# Replacing side chains on a minibinder for a Lactobacillus bacteriocin immunity protein

The target is a bacteriocin immunity protein from Lactobacillus, or possibly one domain of it. Such proteins protect bacteria from their own antimicrobial peptides. The site is a helical surface in the C-terminal half of the chain, where nonpolar side chains lie among polar and charged ones.

Target sequence: MSEKKLSNDSLAFKNELEELASKQEVLDNKKLTELFDQAIDRITNNESIQSVASNLYHQLQANFSENDLPSYLVSFQLEIAKYAQVASSGITMGIFKK

Starting minibinder, 93 residues: HNEEDEEERERSFRRMLREINRKIRELKRMIRRAEREGASPEIIRYLRRALQPYYRYRRLLKRYRRSPELLRIIELMRELMELIDENIRAVLQ

Predicted starting complex, target first:
Amino acid sequence: MSEKKLSNDSLAFKNELEELASKQEVLDNKKLTELFDQAIDRITNNESIQSVASNLYHQLQANFSENDLPSYLVSFQLEIAKYAQVASSGITMGIFKK
Amino acid sequence: HNEEDEEERERSFRRMLREINRKIRELKRMIRRAEREGASPEIIRYLRRALQPYYRYRRLLKRYRRSPELLRIIELMRELMELIDENIRAVLQ
């Protein structure tokens, strides 16, 4: 079991996810709870912040409009957008590789 | 009572809106130049797709104009716009 081997950055990200997951709007929404629980589990299992945050970003975008989320979740979505932006740039740059 | 904070927030909103609009104009000029110079369809498609986040940020900026999160959102948008600019430069180099 790889316990407590997370980098400082991964621990900080995990703590942020846990804090958000405890908010009432997340607890009251089954899909939000699922997405945050999955992200927390993946970070705990040493998946990279980039991979977990990019997936979470896309899942939030696919399942919710900006009108569906409280502003602190929109701020969080923008905070992690950089991880999806890097992955998106890689997909876009893949045009030149192909 | 918080008139100075509201004025600062309003100035920040208008400044960011002008900045987003300027980036959109610049990117549109890049697209027109690329089309005139016969750039590959892949490059032109990339540049057109790069417009999408700027349009989204403009929409979000307007929606959250009165939000207590506005200044945080502006900070995040500025970081994201810098990343987009960096990627565009890398593609066009």
């Amino acid at each position: 079991m790889s316990e407590k081997k997370l980098s400082n950055d991964s621990l900080a990200f995990k703590n942020e996810l846990e804090e958000l997951a405890s908010k009432q709007e997340v607890l009251d929404n089954k899909k939000l709870t699922e997405l945050f629980d999955q992200a927390i589990d993946r970070i705990t299992n040493n998946e990279s912040i980039q991979s977990v945050a990019s997936n979470l970003y896309h899942q939030l975008q696919a399942n919710f409009s900006e009108n569906d989320l409280p502003s602190y979740l929109v701020s969080f979505q923008l905070e992690i957008a950089k991880y999806a932006q890097v992955a998106s740039s890689g997909i876009t740059m893949g045009i030149f590789k192909k | 009572h918080n008139e100075e904070d509201e004025e600062e927030r309003e100035r920040s909103f208008r400044r960011m809106l002008r900045e987003i609009n300027r980036k959109i104009r610049e990117l549109k000029r890049m697209i027109r130049r690329a089309e005139r110079e016969g750039a590959s369809p892949e490059i032109i498609r990339y540049l057109r797709r790069a417009l999408q986040p700027y349009y989204r940020y403009r929409r979000l900026l307007k929606r959250y104009r009165r939000s207590p999160e506005l200044l945080r959102i502006i900070e995040l948008m500025r970081e994201l716009m810098e990343l987009i600019d960096e990627n565009i430069r890398a593609v066009l180099q």

The binder faces the site with its second and third helices. Each variant is built from, and compared with, the working design, meaning the best one so far. All structures and outcomes here are computed predictions, with no experimental check.

## 1. L76H

The predicted call on L76H is better. Leu76, in the binder's third helix, lies against the target's Ser75, Leu78 and Glu79. Histidine keeps Leu78 and Glu79, while binder Ile73 picks up Ser75 and binder Glu69 reaches target Tyr72. A flat, partly polar ring may suit this border between a hydrocarbon and an acid. His76 joins the working design.

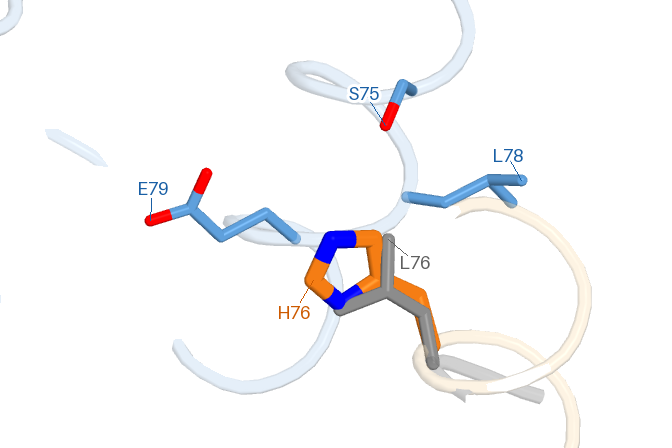
L76H beside target Ser75, Leu78 and Glu79, with the old side chain in gray, the new one in orange and target residues in blue. The close-ups each come from a single predicted structure, whose polar contacts are dashed; only those that persist from model to model count as bonds in the text.

## 2. I73M

I73M tightens the binder's predicted hold on the target. In the third helix, Ile73 meets target Ser75 and Leu78. The longer, unbranched methionine keeps both and extends to Ser71 and Val74, probably filling the surface more completely. Elsewhere, binder Glu42 touches target Phe96, and binder Arg72 forms a salt bridge with target Glu79. Met73 is carried forward.

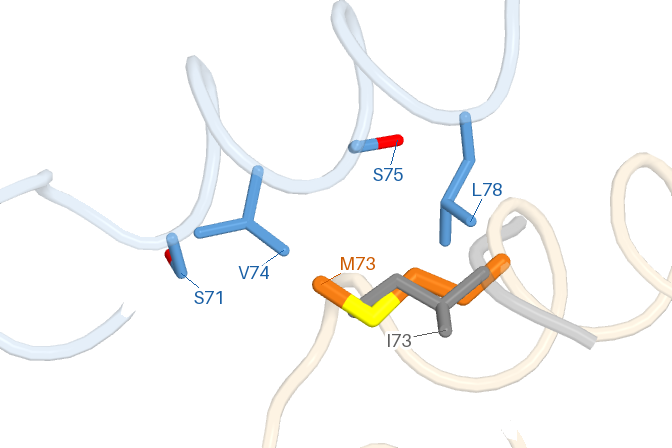
I73M with target Ser71, Val74, Ser75 and Leu78.

## 3. H76Q

Predicted affinity for H76Q is severely compromised. Glutamine retains histidine's contacts with target Leu78 and Glu79 and adds hydrogen bonding to Ser75, including its backbone. The contacts alone do not explain the loss, though the ring's shape may matter more than extra hydrogen bonds. His76 stays.

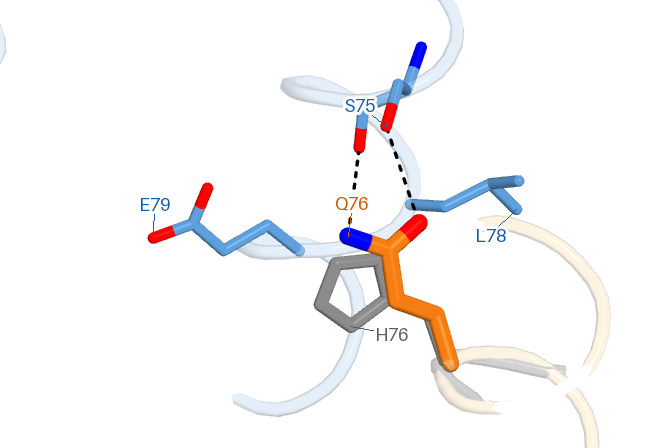
H76Q with target Ser75, Leu78 and Glu79.

## 4. Y64H + R72L

Y64H + R72L earns a better predicted call. In the second helix, His64 rests against target Ser71 and Val74, as tyrosine does. In the third, Leu72 gives up arginine's salt bridge with target Glu79 and only grazes Ser75. Binder Glu69 gains a hydrogen bond to target Ser71. The smaller ring might let the helices settle differently, but neither replacement can be credited alone. Both enter the working design.

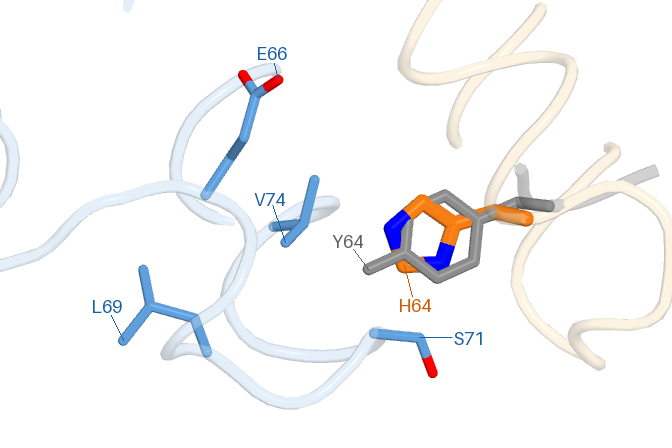
Y64H with target Glu66, Leu69, Ser71 and Val74.

## 5. L60I

L60I leaves the predicted hold about as it was. At this second-helix position, leucine and isoleucine both nestle against target Glu66, Val74 and Leu78. Similar size and hydrophobicity appear sufficient, whichever way the side chain branches. Leu60 remains.

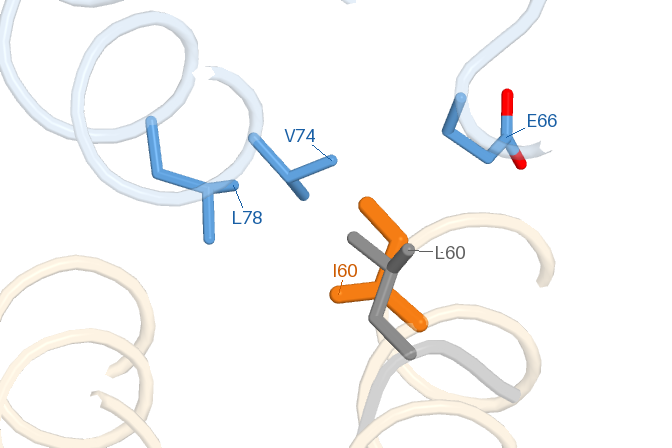
L60I with target Glu66, Val74 and Leu78.

## 6. Q93S

Predicted affinity for Q93S is essentially unaltered. This is the binder's last residue, beyond the third helix, and neither glutamine nor serine makes lasting contact with the target. The replacement is not kept.

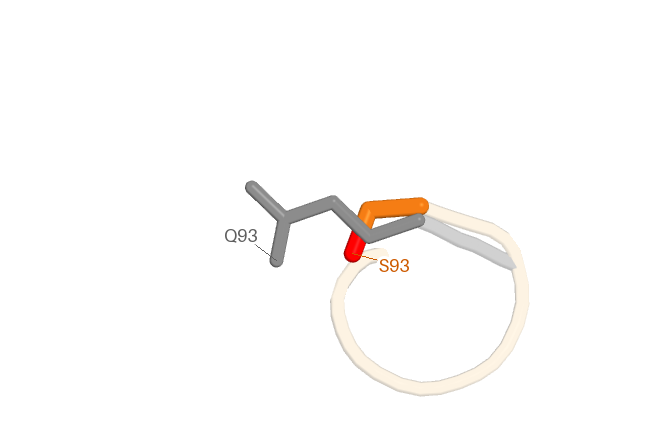
Q93S, with no target residue near enough to draw.

## 7. R56M

The predicted call on R56M is no real difference. Arg56, in the second helix, forms a salt bridge with target Glu66, which methionine merely brushes. The bridge seems dispensable, perhaps because binder Arg59 also pairs with that acid. The working design keeps Arg56.

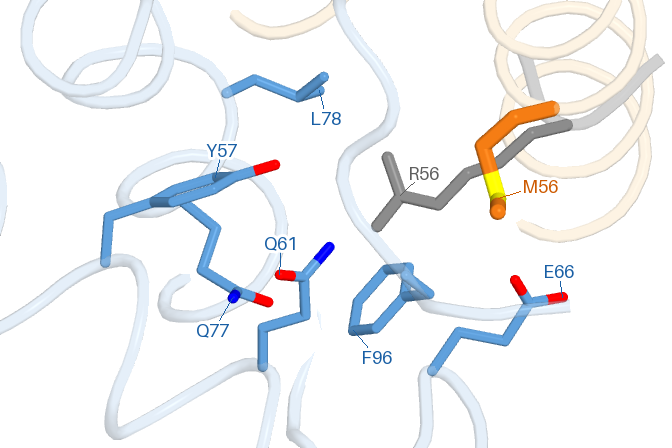
R56M with target Tyr57, Gln61, Glu66, Gln77, Leu78 and Phe96.

## 8. E86R + Q93S

With E86R + Q93S, the predicted hold stays much the same. Neither third-helix position 86 nor terminal position 93 engages the target consistently, before or after, which probably explains why even a charge reversal is tolerated. Neither replacement is adopted.

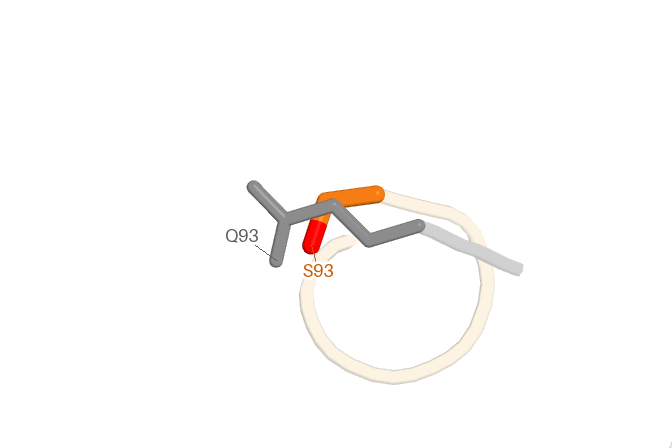
Q93S, with no target residue within drawing range.

## 9. E69I + H76N

Predicted affinity for E69I + H76N drops sharply. In the third helix, Ile69 still touches target Ser71 and Tyr72, but loses glutamate's hydrogen bond to Ser71 and its contact with Ser75. Asn76 behaves like the earlier glutamine, hydrogen bonding to target Ser75 while staying against Leu78 and Glu79.

Binder His64, Met73 and Val91 also lose touch with target Val74, Ser71 and Phe96, respectively. The result fits an amide being a poor substitute for His76, but either replacement could contribute. Both are discarded.

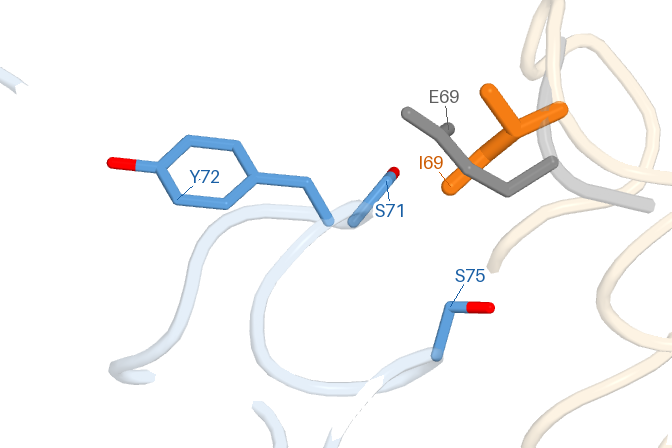
E69I with target Ser71, Tyr72 and Ser75.

## 10. M73V

The predicted call on M73V is far worse. Valine keeps target Ser75 and Leu78 but falls short of Ser71 and Val74. Methionine outperforms both isoleucine and valine here, which suggests that this position needs reach as well as hydrophobicity. Met73 stays.

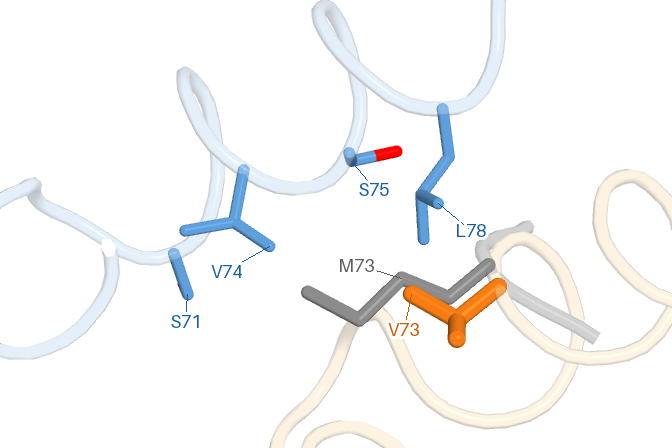
M73V with target Ser71, Val74, Ser75 and Leu78.

## 11. I43T + E69Q

I43T + E69Q loosens the predicted hold. In the second helix, the smaller, polar Thr43 loses isoleucine's contact with target Phe96, and binder Val91 also leaves that ring. Gln69 stays against target Ser71 and Tyr72 but gives up glutamate's hydrogen bond to Ser71 and its contact with Ser75.

Binder His64 and Ser67 now hydrogen bond to target Ser71, and binder Tyr46 meets target Met93, apparently without making up the difference. The cost cannot be assigned to either replacement, and neither is kept.

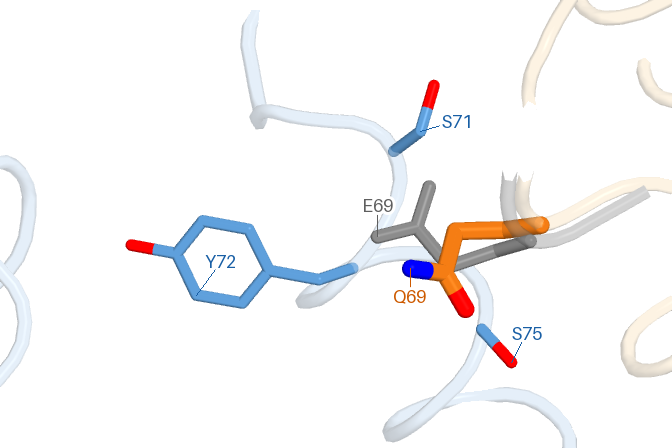
E69Q with target Ser71, Tyr72 and Ser75.

## 12. Y57S

Predicted affinity for Y57S is about unchanged. Tyr57, in the second helix, leans on target Leu78, and serine makes no lasting contact. Binder Leu80 also loses Leu78, while binder Ile84 gains target Gln85. Other binder side chains still cover Leu78, which may make the tyrosine expendable. Tyr57 is nonetheless retained.

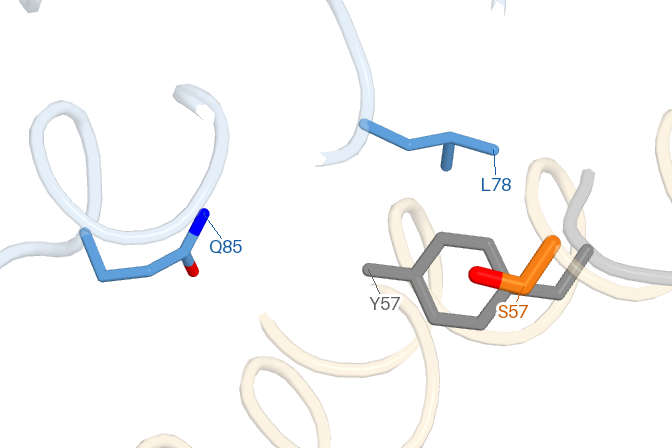
Y57S with target Leu78 and Gln85.

## 13. E42F

The predicted call on E42F is about even. By this stage Glu42, in the second helix, has no persistent target contact, and phenylalanine finds none either. Binder Val91 slips off target Phe96 at no evident cost. An added aromatic ring seems to offer little without a partner, and Glu42 remains.

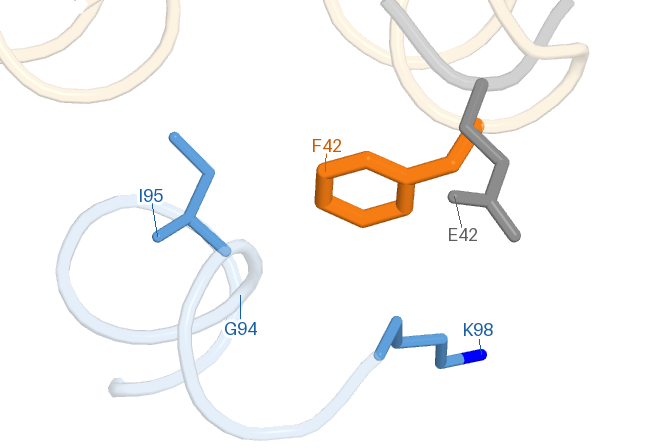
E42F with target Gly94, Ile95 and Lys98.

## 14. L83I

L83I leaves the predicted hold roughly where it was. Leu83, in the third helix, skims target Lys82 and Gln85, whereas isoleucine sits more fully against Lys82. Either nonpolar side chain seems acceptable beside the lysine's hydrocarbon stem. Leu83 stays.

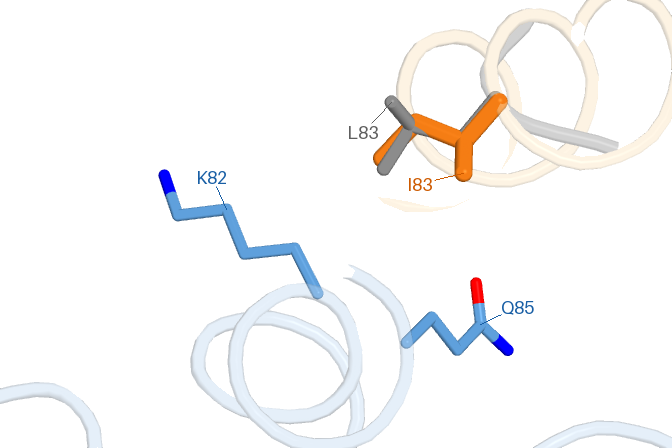
L83I with target Lys82 and Gln85.

## 15. L60I + Q93S

Predicted affinity for L60I + Q93S is essentially unaltered, as with each replacement alone. Ile60 preserves leucine's contacts with target Glu66, Val74 and Leu78, and position 93 remains unengaged. Binder Val91 again leaves target Phe96. The pair is not carried forward.

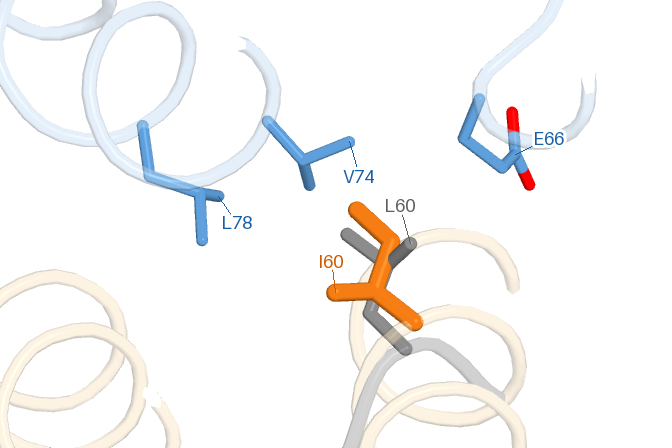
L60I with target Glu66, Val74 and Leu78.

## 16. L83R

The predicted call on L83R is much worse. Where leucine lightly touches target Lys82 and Gln85, arginine lies against Lys82, bringing positive charges together. Since isoleucine is tolerated beside the same lysine, repulsion is a plausible cause. A new hydrogen bond from binder Ser67 to target Ser71 does not rescue the variant, and Leu83 remains.

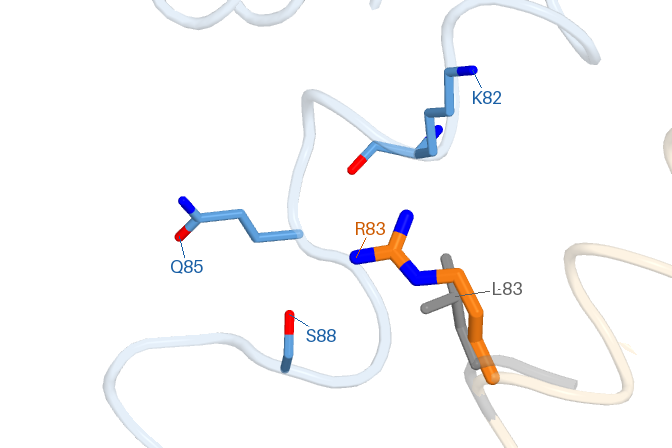
L83R with target Lys82, Gln85 and Ser88.

## 17. L60W + L72Y

L60W + L72Y greatly weakens the predicted hold. Binder Leu60 fits against target Glu66, Val74 and Leu78, while binder Leu72 only grazes Ser75. With both enlarged, the binder cannot be placed reliably, so its new contacts are unknown. Tryptophan may overfill a space that accepts leucine or isoleucine, but the tyrosine could also be responsible. Both leucines stay.

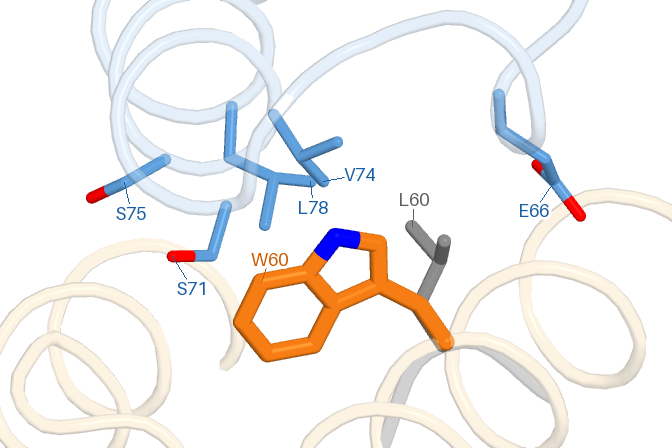
L60W, with the variant laid onto the earlier design's pose, beside target Glu66, Ser71, Val74, Ser75 and Leu78.

## 18. V91A

Predicted affinity for V91A holds about level. Near the end of the third helix, alanine loses valine's contact with target Phe96, while binder Tyr46 gains target Met93. The Val91 contact also disappears in other neutral variants, so it probably contributes little. The working design keeps Val91.

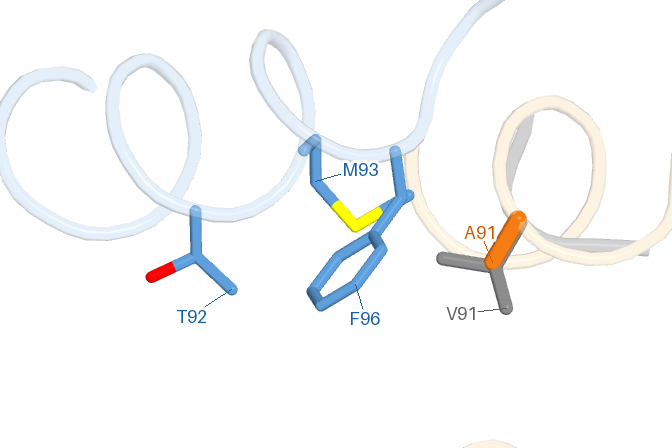
V91A with target Thr92, Met93 and Phe96.

## 19. L80Y

The predicted call on L80Y is worse. Leu80, in the third helix, sits against target Leu78, Ala81 and Lys82. Tyrosine keeps Ala81 and Lys82 but trades Leu78 for Gln85, and binder Leu60 loses Leu78 too. The larger ring may disturb the fit around that target leucine. Leu80 stays.

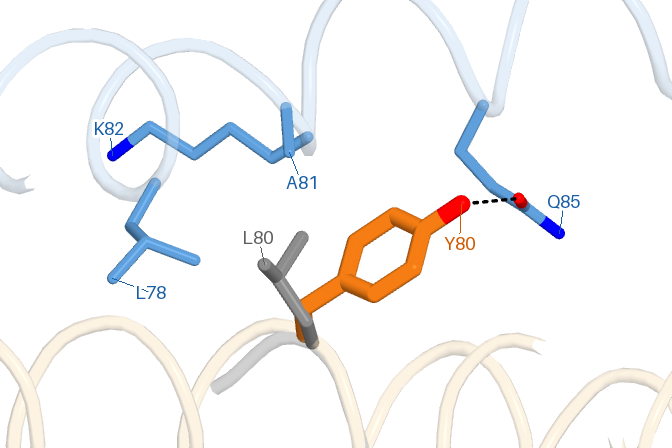
L80Y with target Leu78, Ala81, Lys82 and Gln85.

## The resulting design

The best design overall is variant 4, carrying Y64H + R72L + I73M + L76H. It is predicted to bind far better than the starting minibinder, and its interface is modelled with confidence.

Final sequence: HNEEDEEERERSFRRMLREINRKIRELKRMIRRAEREGASPEIIRYLRRALQPYYRYRRLLKRHRRSPELLLMIEHMRELMELIDENIRAVLQ

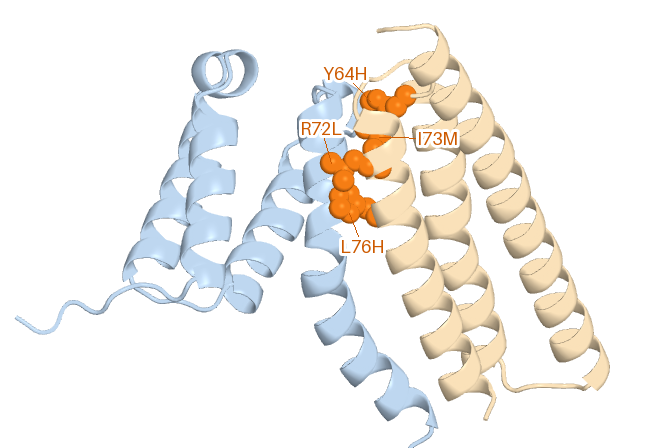
The whole final complex, with the target in pale blue, the binder in pale orange and side chains that differ from the start as orange spheres.

## What this target wants from a binder

The predictions favor close, mostly nonpolar coverage of the target's Val74 and Leu78 and their neighbors. On the binder, position 73 does best with methionine's reach, position 76 with histidine's ring, position 60 with leucine or isoleucine, and position 80 with leucine rather than tyrosine. His64 and Leu72 are favored as a pair. Glu69, hydrogen bonded to target Ser71, and Ile43, against target Phe96, look worth keeping, although neither is tested alone.

Around this core, binder Arg56 and Arg59 pair with target Glu66, binder Arg63 hydrogen bonds to target Asn67, and binder Glu79 pairs with target Lys82. Of these, only Arg56 is replaced, with little predicted effect. Binder positions 42, 57, 86, 91 and 93 also tolerate the replacements tried.

The predictions disfavor a short side chain at binder position 73, an amide at 76, arginine at 83 beside the target's Lys82, and large aromatic rings at 60 and 72 together. At this site, shape and compatible charge appear to count for more than added hydrogen bonds.